# Nanobody mutants against virulence-associated protein a

The starting design is a 121-residue nanobody (VHH), and the model cannot settle on where it sits on its target, virulence-associated protein a from Hyphomicrobiales. All structures and all effects on binding described here are computed, and none has been measured.

Target, possibly a single domain of the protein: MKNYIAIHPGEILREEYLKEYALSAYALAKALNVPRTRIERIVAENSRITPDTALRLASFFDTTAEFWLNMQAAYDVSVLQAEKADEFSKISKFECRV

Starting nanobody: QVQLVESGGGLVQAGGSLRLSCTASGYTRSVFVFAWYRQAPGKERELVAAIRRSGRTNYADSVKGRFTISRDNTKNTVSLQMDSLKPEDTAVYYCNAVRWSGRANRYVDFWGQGTQVTVSS

Modelled complex:
Amino acid sequence: MKNYIAIHPGEILREEYLKEYALSAYALAKALNVPRTRIERIVAENSRITPDTALRLASFFDTTAEFWLNMQAAYDVSVLQAEKADEFSKISKFECRV
Amino acid sequence: QVQLVESGGGLVQAGGSLRLSCTASGYTRSVFVFAWYRQAPGKERELVAAIRRSGRTNYADSVKGRFTISRDNTKNTVSLQMDSLKPEDTAVYYCNAVRWSGRANRYVDFWGQGTQVTVSS
């Protein structure tokens, strides 16, 4: 199945958090004590959410860090599956006995 | 739970147009992504078009310039305007809605039952 629906966690941060709470990327960066450009790149979908950023977001928005990191992993898998499906399909399954 | 109700499929001659519609119900929040997929007999289901809550869209190359996806976030409704239809567009078209599930810690998909589109030459 072709899947063009790769959802970057920066889109979730922008659309479901920043817009809902009327926060700018600048205001969020100040609240998190990180450079403004870190948040700007994430919400522009040009940069990953790292564990450091995930922990800060979890503290500020009262989520888990895993919430953000698992969205990032799902995005990364989606992109790679779209790009390299044929390559991955050639890997034979391991038969495990006991 | 999300229920998706599709409408607008049918038979049309090549070069014609159809408009598909899909309404999501059973929740109070907007679906983050709506999409249309299609599946022709003997083929894999493929993405046709997707639209995000922000309005950003994605189209399969085979439909660019001919199909237009739109959504109404207040009504949780997505539409697919299909113009300049070709026999190869014949397929069952499925509405798809995507949300992030905190419980399952993954994106979860909801699907309609499908609506047949048949384009005769």

Residues are numbered sequentially along each chain, without an antibody numbering scheme. Mutations are always in the nanobody. Each mutant is built on the current lead, the best design up to that point, and is compared with it.

Mutant 1. R52→L ranks lower than the starting design. The mutation replaces a long, positively charged side chain in CDR2 with a shorter hydrophobic one. Neither version has a dependable placement on the target, so no particular contact can explain the drop. The starting design remains the current lead.

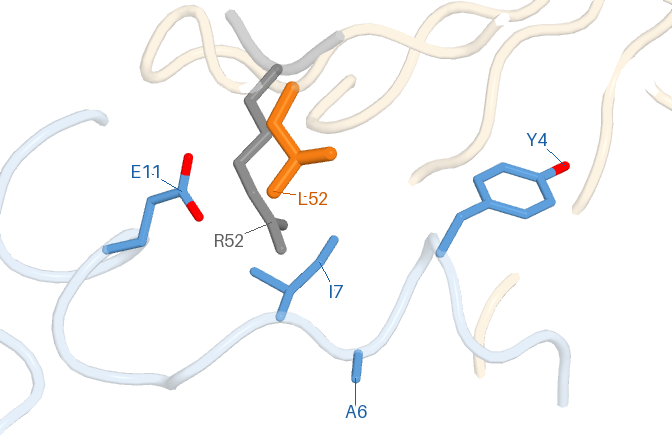
R52→L with target Y4, A6, I7 and E11; in the close-ups, the old side chain is gray, the new one orange and target residues blue. Throughout, dashed lines are the polar contacts of just the one model drawn; the text goes by what most predictions agree on, which may be fewer bonds.

Mutant 2. V98→L is predicted to be advantageous. The nanobody now takes up a defined position, with this CDR3 leucine just grazing target I7. A slightly longer hydrophobic side chain is a reasonable partner for an isoleucine, although so light a touch hardly explains why the whole complex settles. This mutant becomes the current lead.

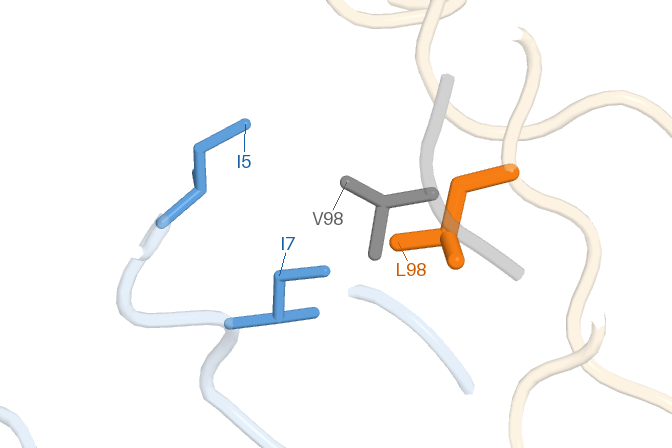
V98→L shown with target I5 and I7.

Mutant 3. F32→Y/A50→V ranks lower. In CDR1, F32 lies against target I7, E11, I12 and E16. Tyrosine keeps all of these except E11 and hydrogen-bonds to E16. In CDR2, valine meets target I5 just as alanine does, while CDR3 gains contacts with target N70 and A74. The contacts offer no clear cause for the decline, and either mutation could be responsible. Both are dropped.

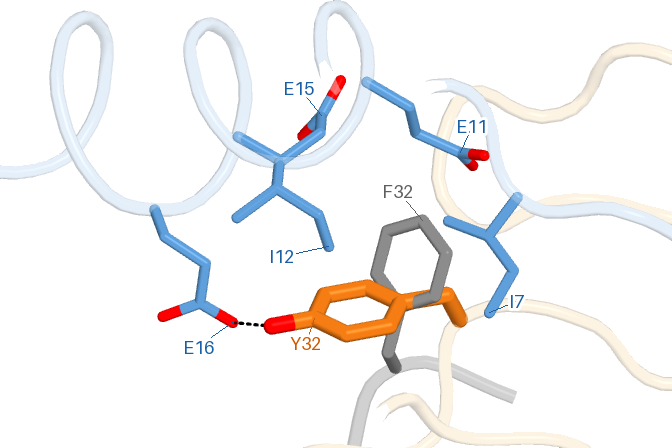
F32→Y with target I7, E11, I12, E15 and E16.

Mutant 4. R53→A is predicted to be damaging. In the current lead, this CDR2 arginine forms a salt bridge with target E16. Alanine has neither the charge nor the reach to do so, and the mutant's placement becomes uncertain. A positive residue facing this acidic helix probably helps hold the nanobody in position, and R53 stays.

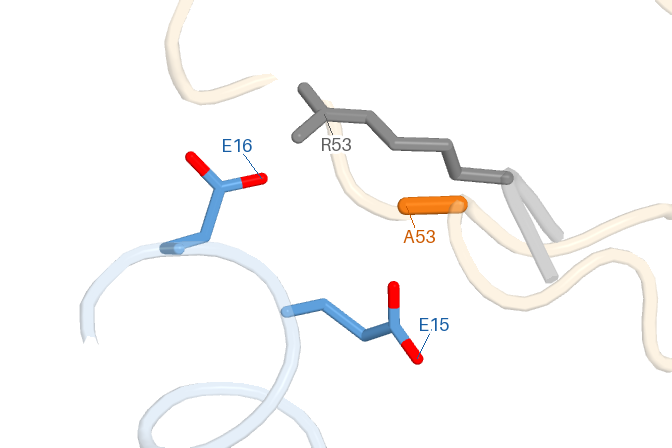
R53→A beside target E15 and E16.

Mutant 5. V33→L is predicted to be tolerated, ranking about level with the current lead. The CDR1 valine brushes target I5 and I7, whereas leucine rests more fully on I5 alone. Elsewhere, nanobody R53 pairs with target E15, W100 reaches target E16, and N105 hydrogen-bonds to target Y17. These extra contacts bring no net benefit, so valine is retained.

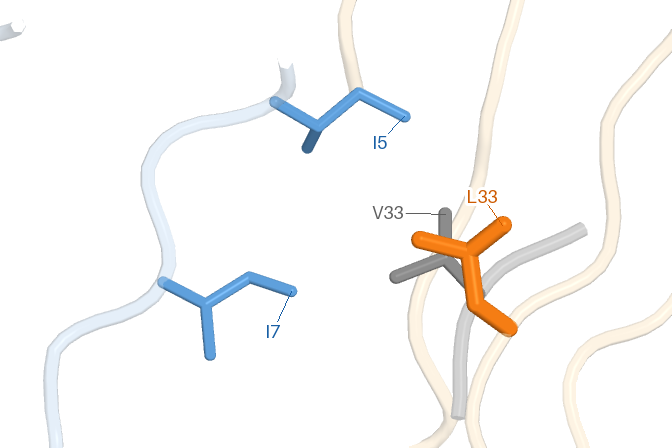
V33→L next to target I5 and I7.

Mutant 6. R52→L, this time in the design carrying L98, ranks far lower. Here the arginine's role is visible: it hydrogen-bonds to the backbone of target A6 and lies along target E11, forming a salt bridge with it. Leucine can make neither polar interaction, and the model no longer places the nanobody reliably. The arginine appears to be an anchor and is kept.

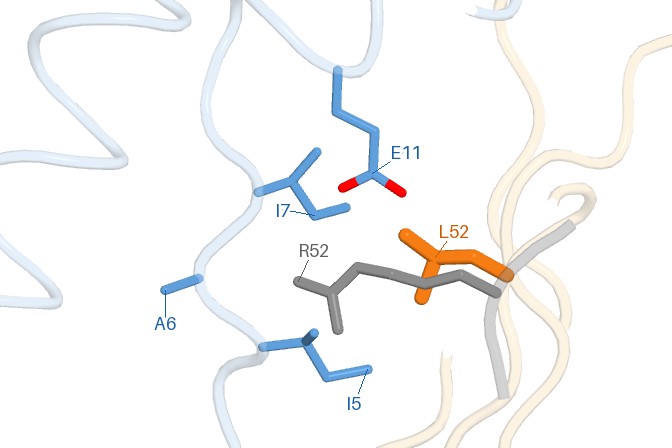
R52→L with target I5, A6, I7 and E11.

Mutant 7. S101→N leaves the ranking essentially unchanged. The CDR3 serine only skims target F67, and asparagine has no consistent partner. Nanobody R53 picks up a salt bridge to target E15 and W100 a contact with target E16, again without a payoff. Position 101 seems peripheral enough to accept either small polar residue, and the current lead keeps serine.

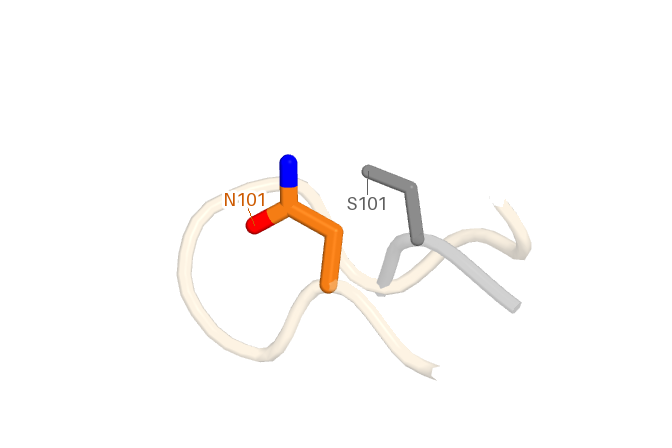
S101→N, with no target residue near enough to be drawn.

Mutant 8. F32→R/R53→K is predicted to be advantageous. R32 gives up most of the phenylalanine's contacts but stays against target I12 and forms a salt bridge with target E16. K53 only brushes E16, so that pairing effectively passes from CDR2 to CDR1. Nanobody V33 sits more firmly on target I7, and W100 and N105 reach target N70, while the salt bridge from nanobody R29 to target E20 disappears.

Arginine plausibly suits position 32 because its hydrocarbon stem can cover an isoleucine while its tip meets a glutamate. The two mutations are not tested separately, however, so the credit is shared, and both enter the current lead.

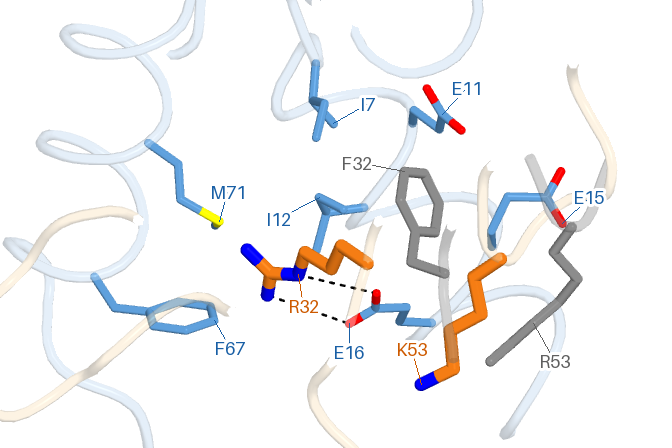
F32→R/R53→K with target residues including I7, E11, I12, E15 and E16.

Mutant 9. R52→H ranks lower. Histidine touches target I5 and hydrogen-bonds to E11, but the arginine's salt bridge and its bond to the A6 backbone are gone, and the nanobody shifts. Its R29, S30 and R32 gain polar contacts with target E20, E16 and E11, respectively. In exchange, framework Y37 and L47 lose target M1 and I5, and R56 loses E11. A shorter, mostly neutral side chain apparently cannot hold the original arrangement, so R52 stays.

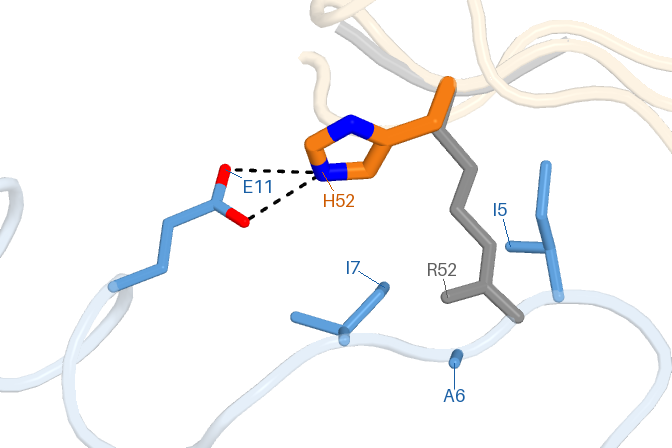
R52→H with target I5, A6, I7 and E11, the old binder laid onto the new pose.

Mutant 10. S54→N/W100→F is predicted to be severely damaging. In the current lead, S54 in CDR2 hydrogen-bonds to target E11 and sits against E15, while W100 in CDR3 covers target F67, N70 and M71. The mutant has no well-defined binding position. Asparagine may crowd the glutamates, or the smaller ring may cover too little of the largely hydrophobic patch. The two effects cannot be separated, and neither mutation is kept.

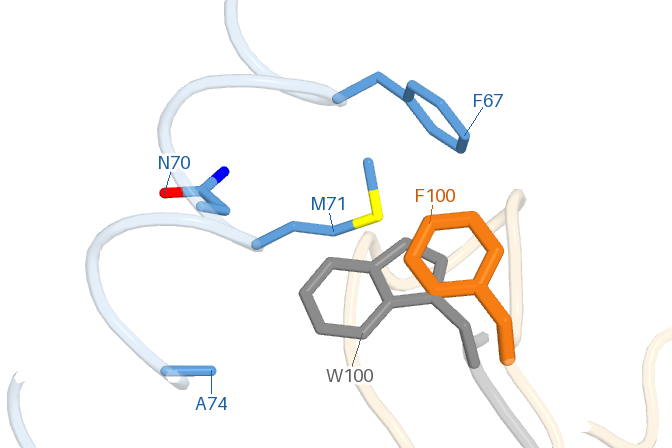
W100→F with target F67, N70, M71 and A74, the variant laid onto the earlier design's pose.

Mutant 11. S54→A/Y107→K also ranks far lower. Alanine removes the hydroxyl that bonds to target E11. Lysine replaces a CDR3 ring resting on target I7 and A74, offering a flexible, charged chain to two nonpolar residues. Either loss could explain why the predicted complex becomes unreliable, and both mutations are discarded.

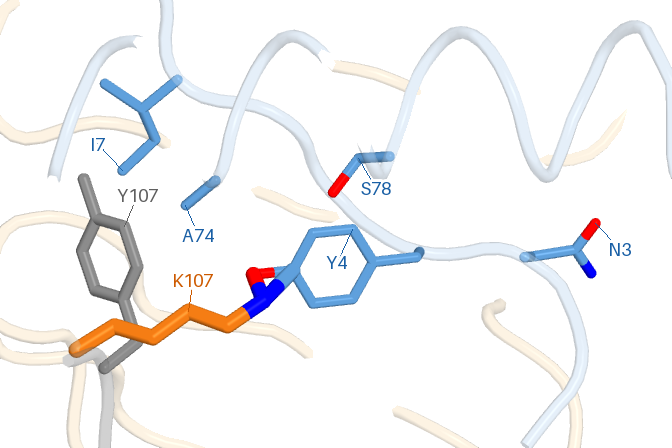
Y107→K with target N3, Y4, I7, A74 and S78.

Mutant 12. G102→T ranks higher. Neither residue at this CDR3 position makes a lasting contact with the target, and the one gain is a salt bridge from nanobody K53 to target E16. Threonine allows less backbone freedom than glycine and may steady the loop, but the contacts do not establish this. T102 is carried forward.

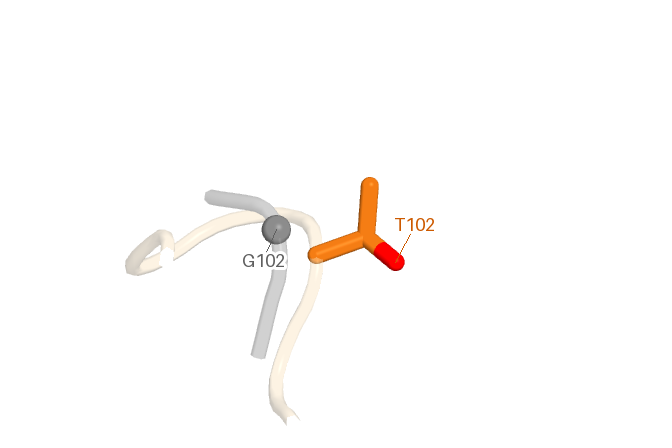
G102→T, with no target residue close enough to appear.

Mutant 13. L98→I/Y107→E is predicted to be strongly damaging. The first mutation reshapes a hydrophobic side chain that lightly touches target I7. The second puts a carboxylate where tyrosine covers target I7 and A74, and the mutant loses its defined placement. Charge against a nonpolar surface is the likelier problem, though this pair alone cannot show it. The current lead is unchanged.

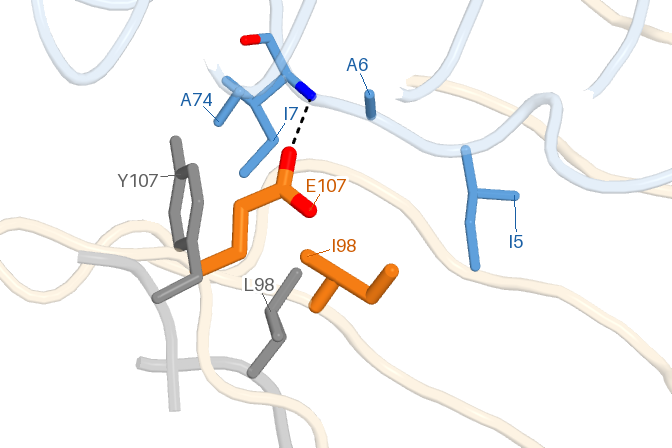
L98→I/Y107→E with target I5, A6, I7 and A74.

Mutant 14. N58→E/Y107→E likewise falls far below the current lead. N58 in CDR2 has no regular target partner, so the most obvious loss is again the tyrosine's contact with target I7 and A74. Once more the nanobody cannot be positioned with any certainty. Suspicion falls on the mutation shared with mutant 13, and this pair is dropped too.

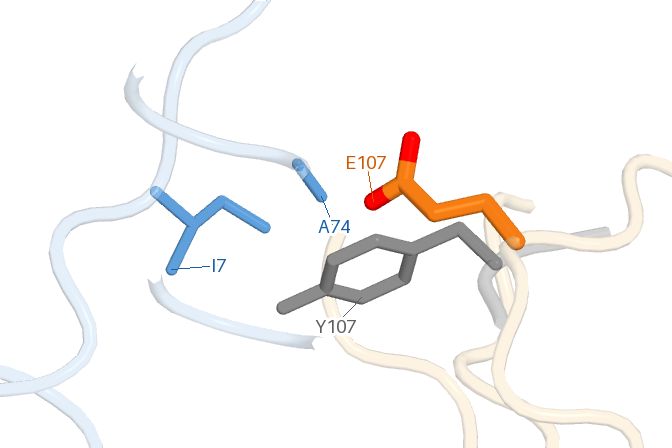
Y107→E with target I7 and A74, the variant laid onto the earlier design's pose.

Mutant 15. For N58→E/L98→I, the predicted effect is advantageous. I98 rests against target I5, where leucine only grazes I7, and E58 comes lightly into contact with target M1. Framework L47 also meets M1 and gains a backbone hydrogen bond to target N3, although S54 loses its bond to target E11.

A closer fit along the target's N-terminal stretch may account for the gain, but neither mutation can claim it alone. Both join the current lead. Their success with Y107 intact further implicates Y107→E in mutants 13 and 14.

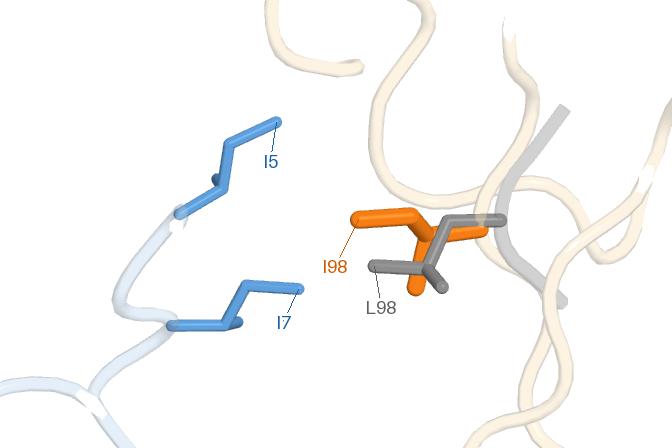
L98→I beside target I5 and I7.

Mutant 16. F34→M ranks far lower. Neither side chain at this CDR1 position engages the target consistently, and the only change is an added contact between framework Y37 and target N3, which does not explain the result. Phenylalanine may support the loop from within the nanobody in a way that flexible methionine cannot. F34 is retained.

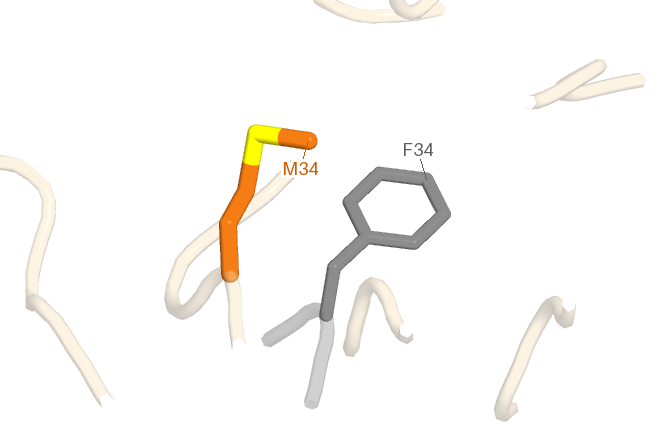
F34→M, with no target residue within drawing range.

Mutant 17. With E58→R, the predicted effect is strongly damaging. The glutamate's light touch on target M1 disappears, as does the backbone hydrogen bond between nanobody L47 and target N3. The target's amino terminus and K2 can both carry positive charge, which might favor glutamate, permit the earlier asparagine and repel arginine. No salt bridge is seen there, so this remains an inference. E58 stays.

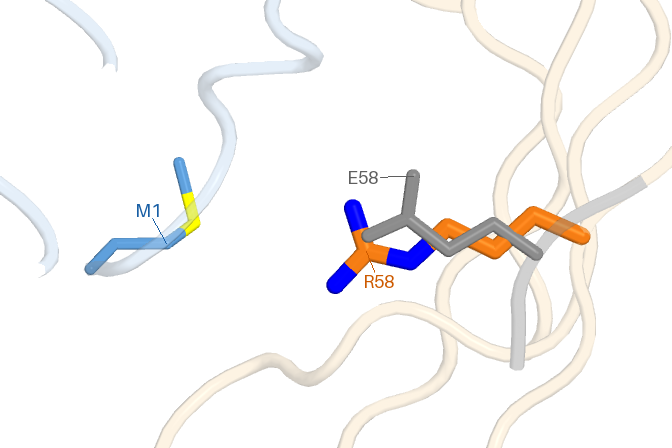
E58→R near target M1.

Mutant 18. W100→H drops far down the ranking. Tryptophan spans target F67, N70 and M71, and with histidine the model finds no convincing arrangement of the complex. This single mutation isolates the importance of position 100. Together with the phenylalanine in mutant 10, it suggests that the patch needs tryptophan's broad double ring, which is kept.

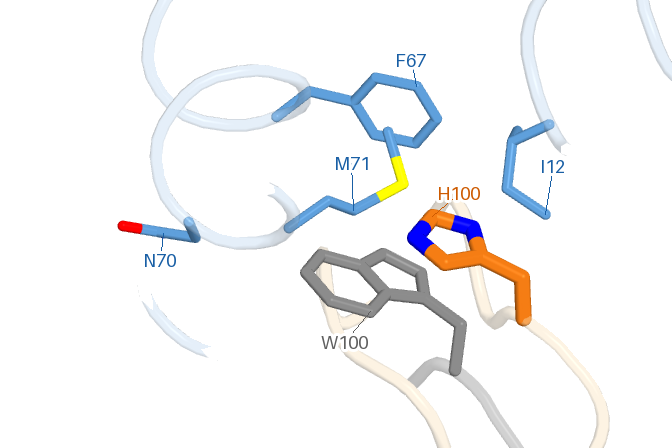
W100→H with target I12, F67, N70 and M71.

Mutant 19. Y107→F ranks lower. Phenylalanine holds on to target I7 but trades A74 for M71. Nanobody R32 and R52 lie closer against target E16 and E11, respectively, while R56 loses its salt bridge to target E45. The penalty is milder than for the mutants with a charge at 107, suggesting that the ring does much of the work and the hydroxyl helps position it. Tyrosine is retained.

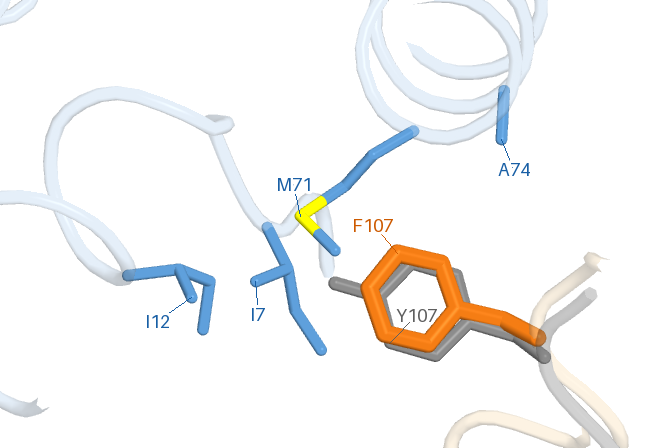
Y107→F with target I7, I12, M71 and A74.

The best design overall is mutant 15, which differs from the start by F32→R/R53→K/N58→E/V98→I/G102→T. It ranks far above the starting design, and its interface is predicted with confidence.

Final nanobody: QVQLVESGGGLVQAGGSLRLSCTASGYTRSVRVFAWYRQAPGKERELVAAIRKSGRTEYADSVKGRFTISRDNTKNTVSLQMDSLKPEDTAVYYCNAIRWSTRANRYVDFWGQGTQVTVSS

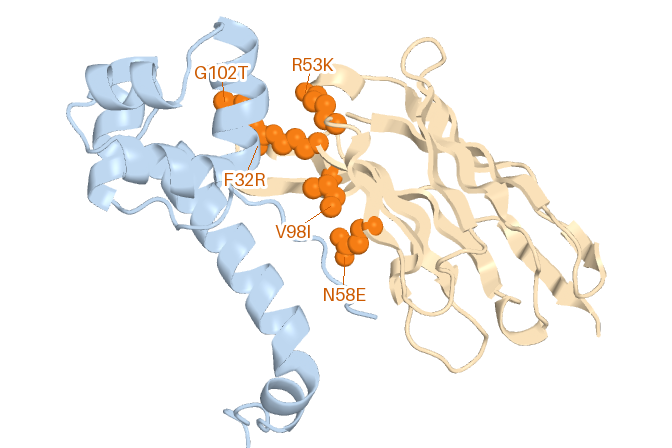
The whole final complex, with the target pale blue, the binder pale orange and the side chains that differ from the start as orange spheres.

Against this target, the predictions favor a binder that engages three areas. The first is the N-terminal loop, which calls for hydrophobic side chains and backbone hydrogen bonds. Nanobody V33, Y37, L47 and I98 gather around target I5, with V33 also meeting I7 and L47 meeting M1. Framework R45 and L47 make backbone hydrogen bonds to target N3.

The second is the acidic helix from target E11 to E16, where long, positive side chains are favored. Nanobody R52 has the clearest support, joining E11 to the backbone of A6. R32 pairs with E16 while covering I12, and the small S54 sits against E15. R56 bridges to E11 and E45, despite lying near the like charge of target R14.

The third runs from target F67 to A74 and favors large aromatic residues. Nanobody W100 covers F67, N70 and M71, and Y107 spans I7 and A74, with N105 adding a backbone hydrogen bond to N70.

The predictions argue against replacing R52 with leucine or histidine, cutting position 53 back to alanine, shrinking W100, putting a charge at 107 or removing its hydroxyl, and placing arginine at 58. They also favor F34 and T102, neither of which has a steady target contact, so a residue's value cannot be judged from its contacts alone.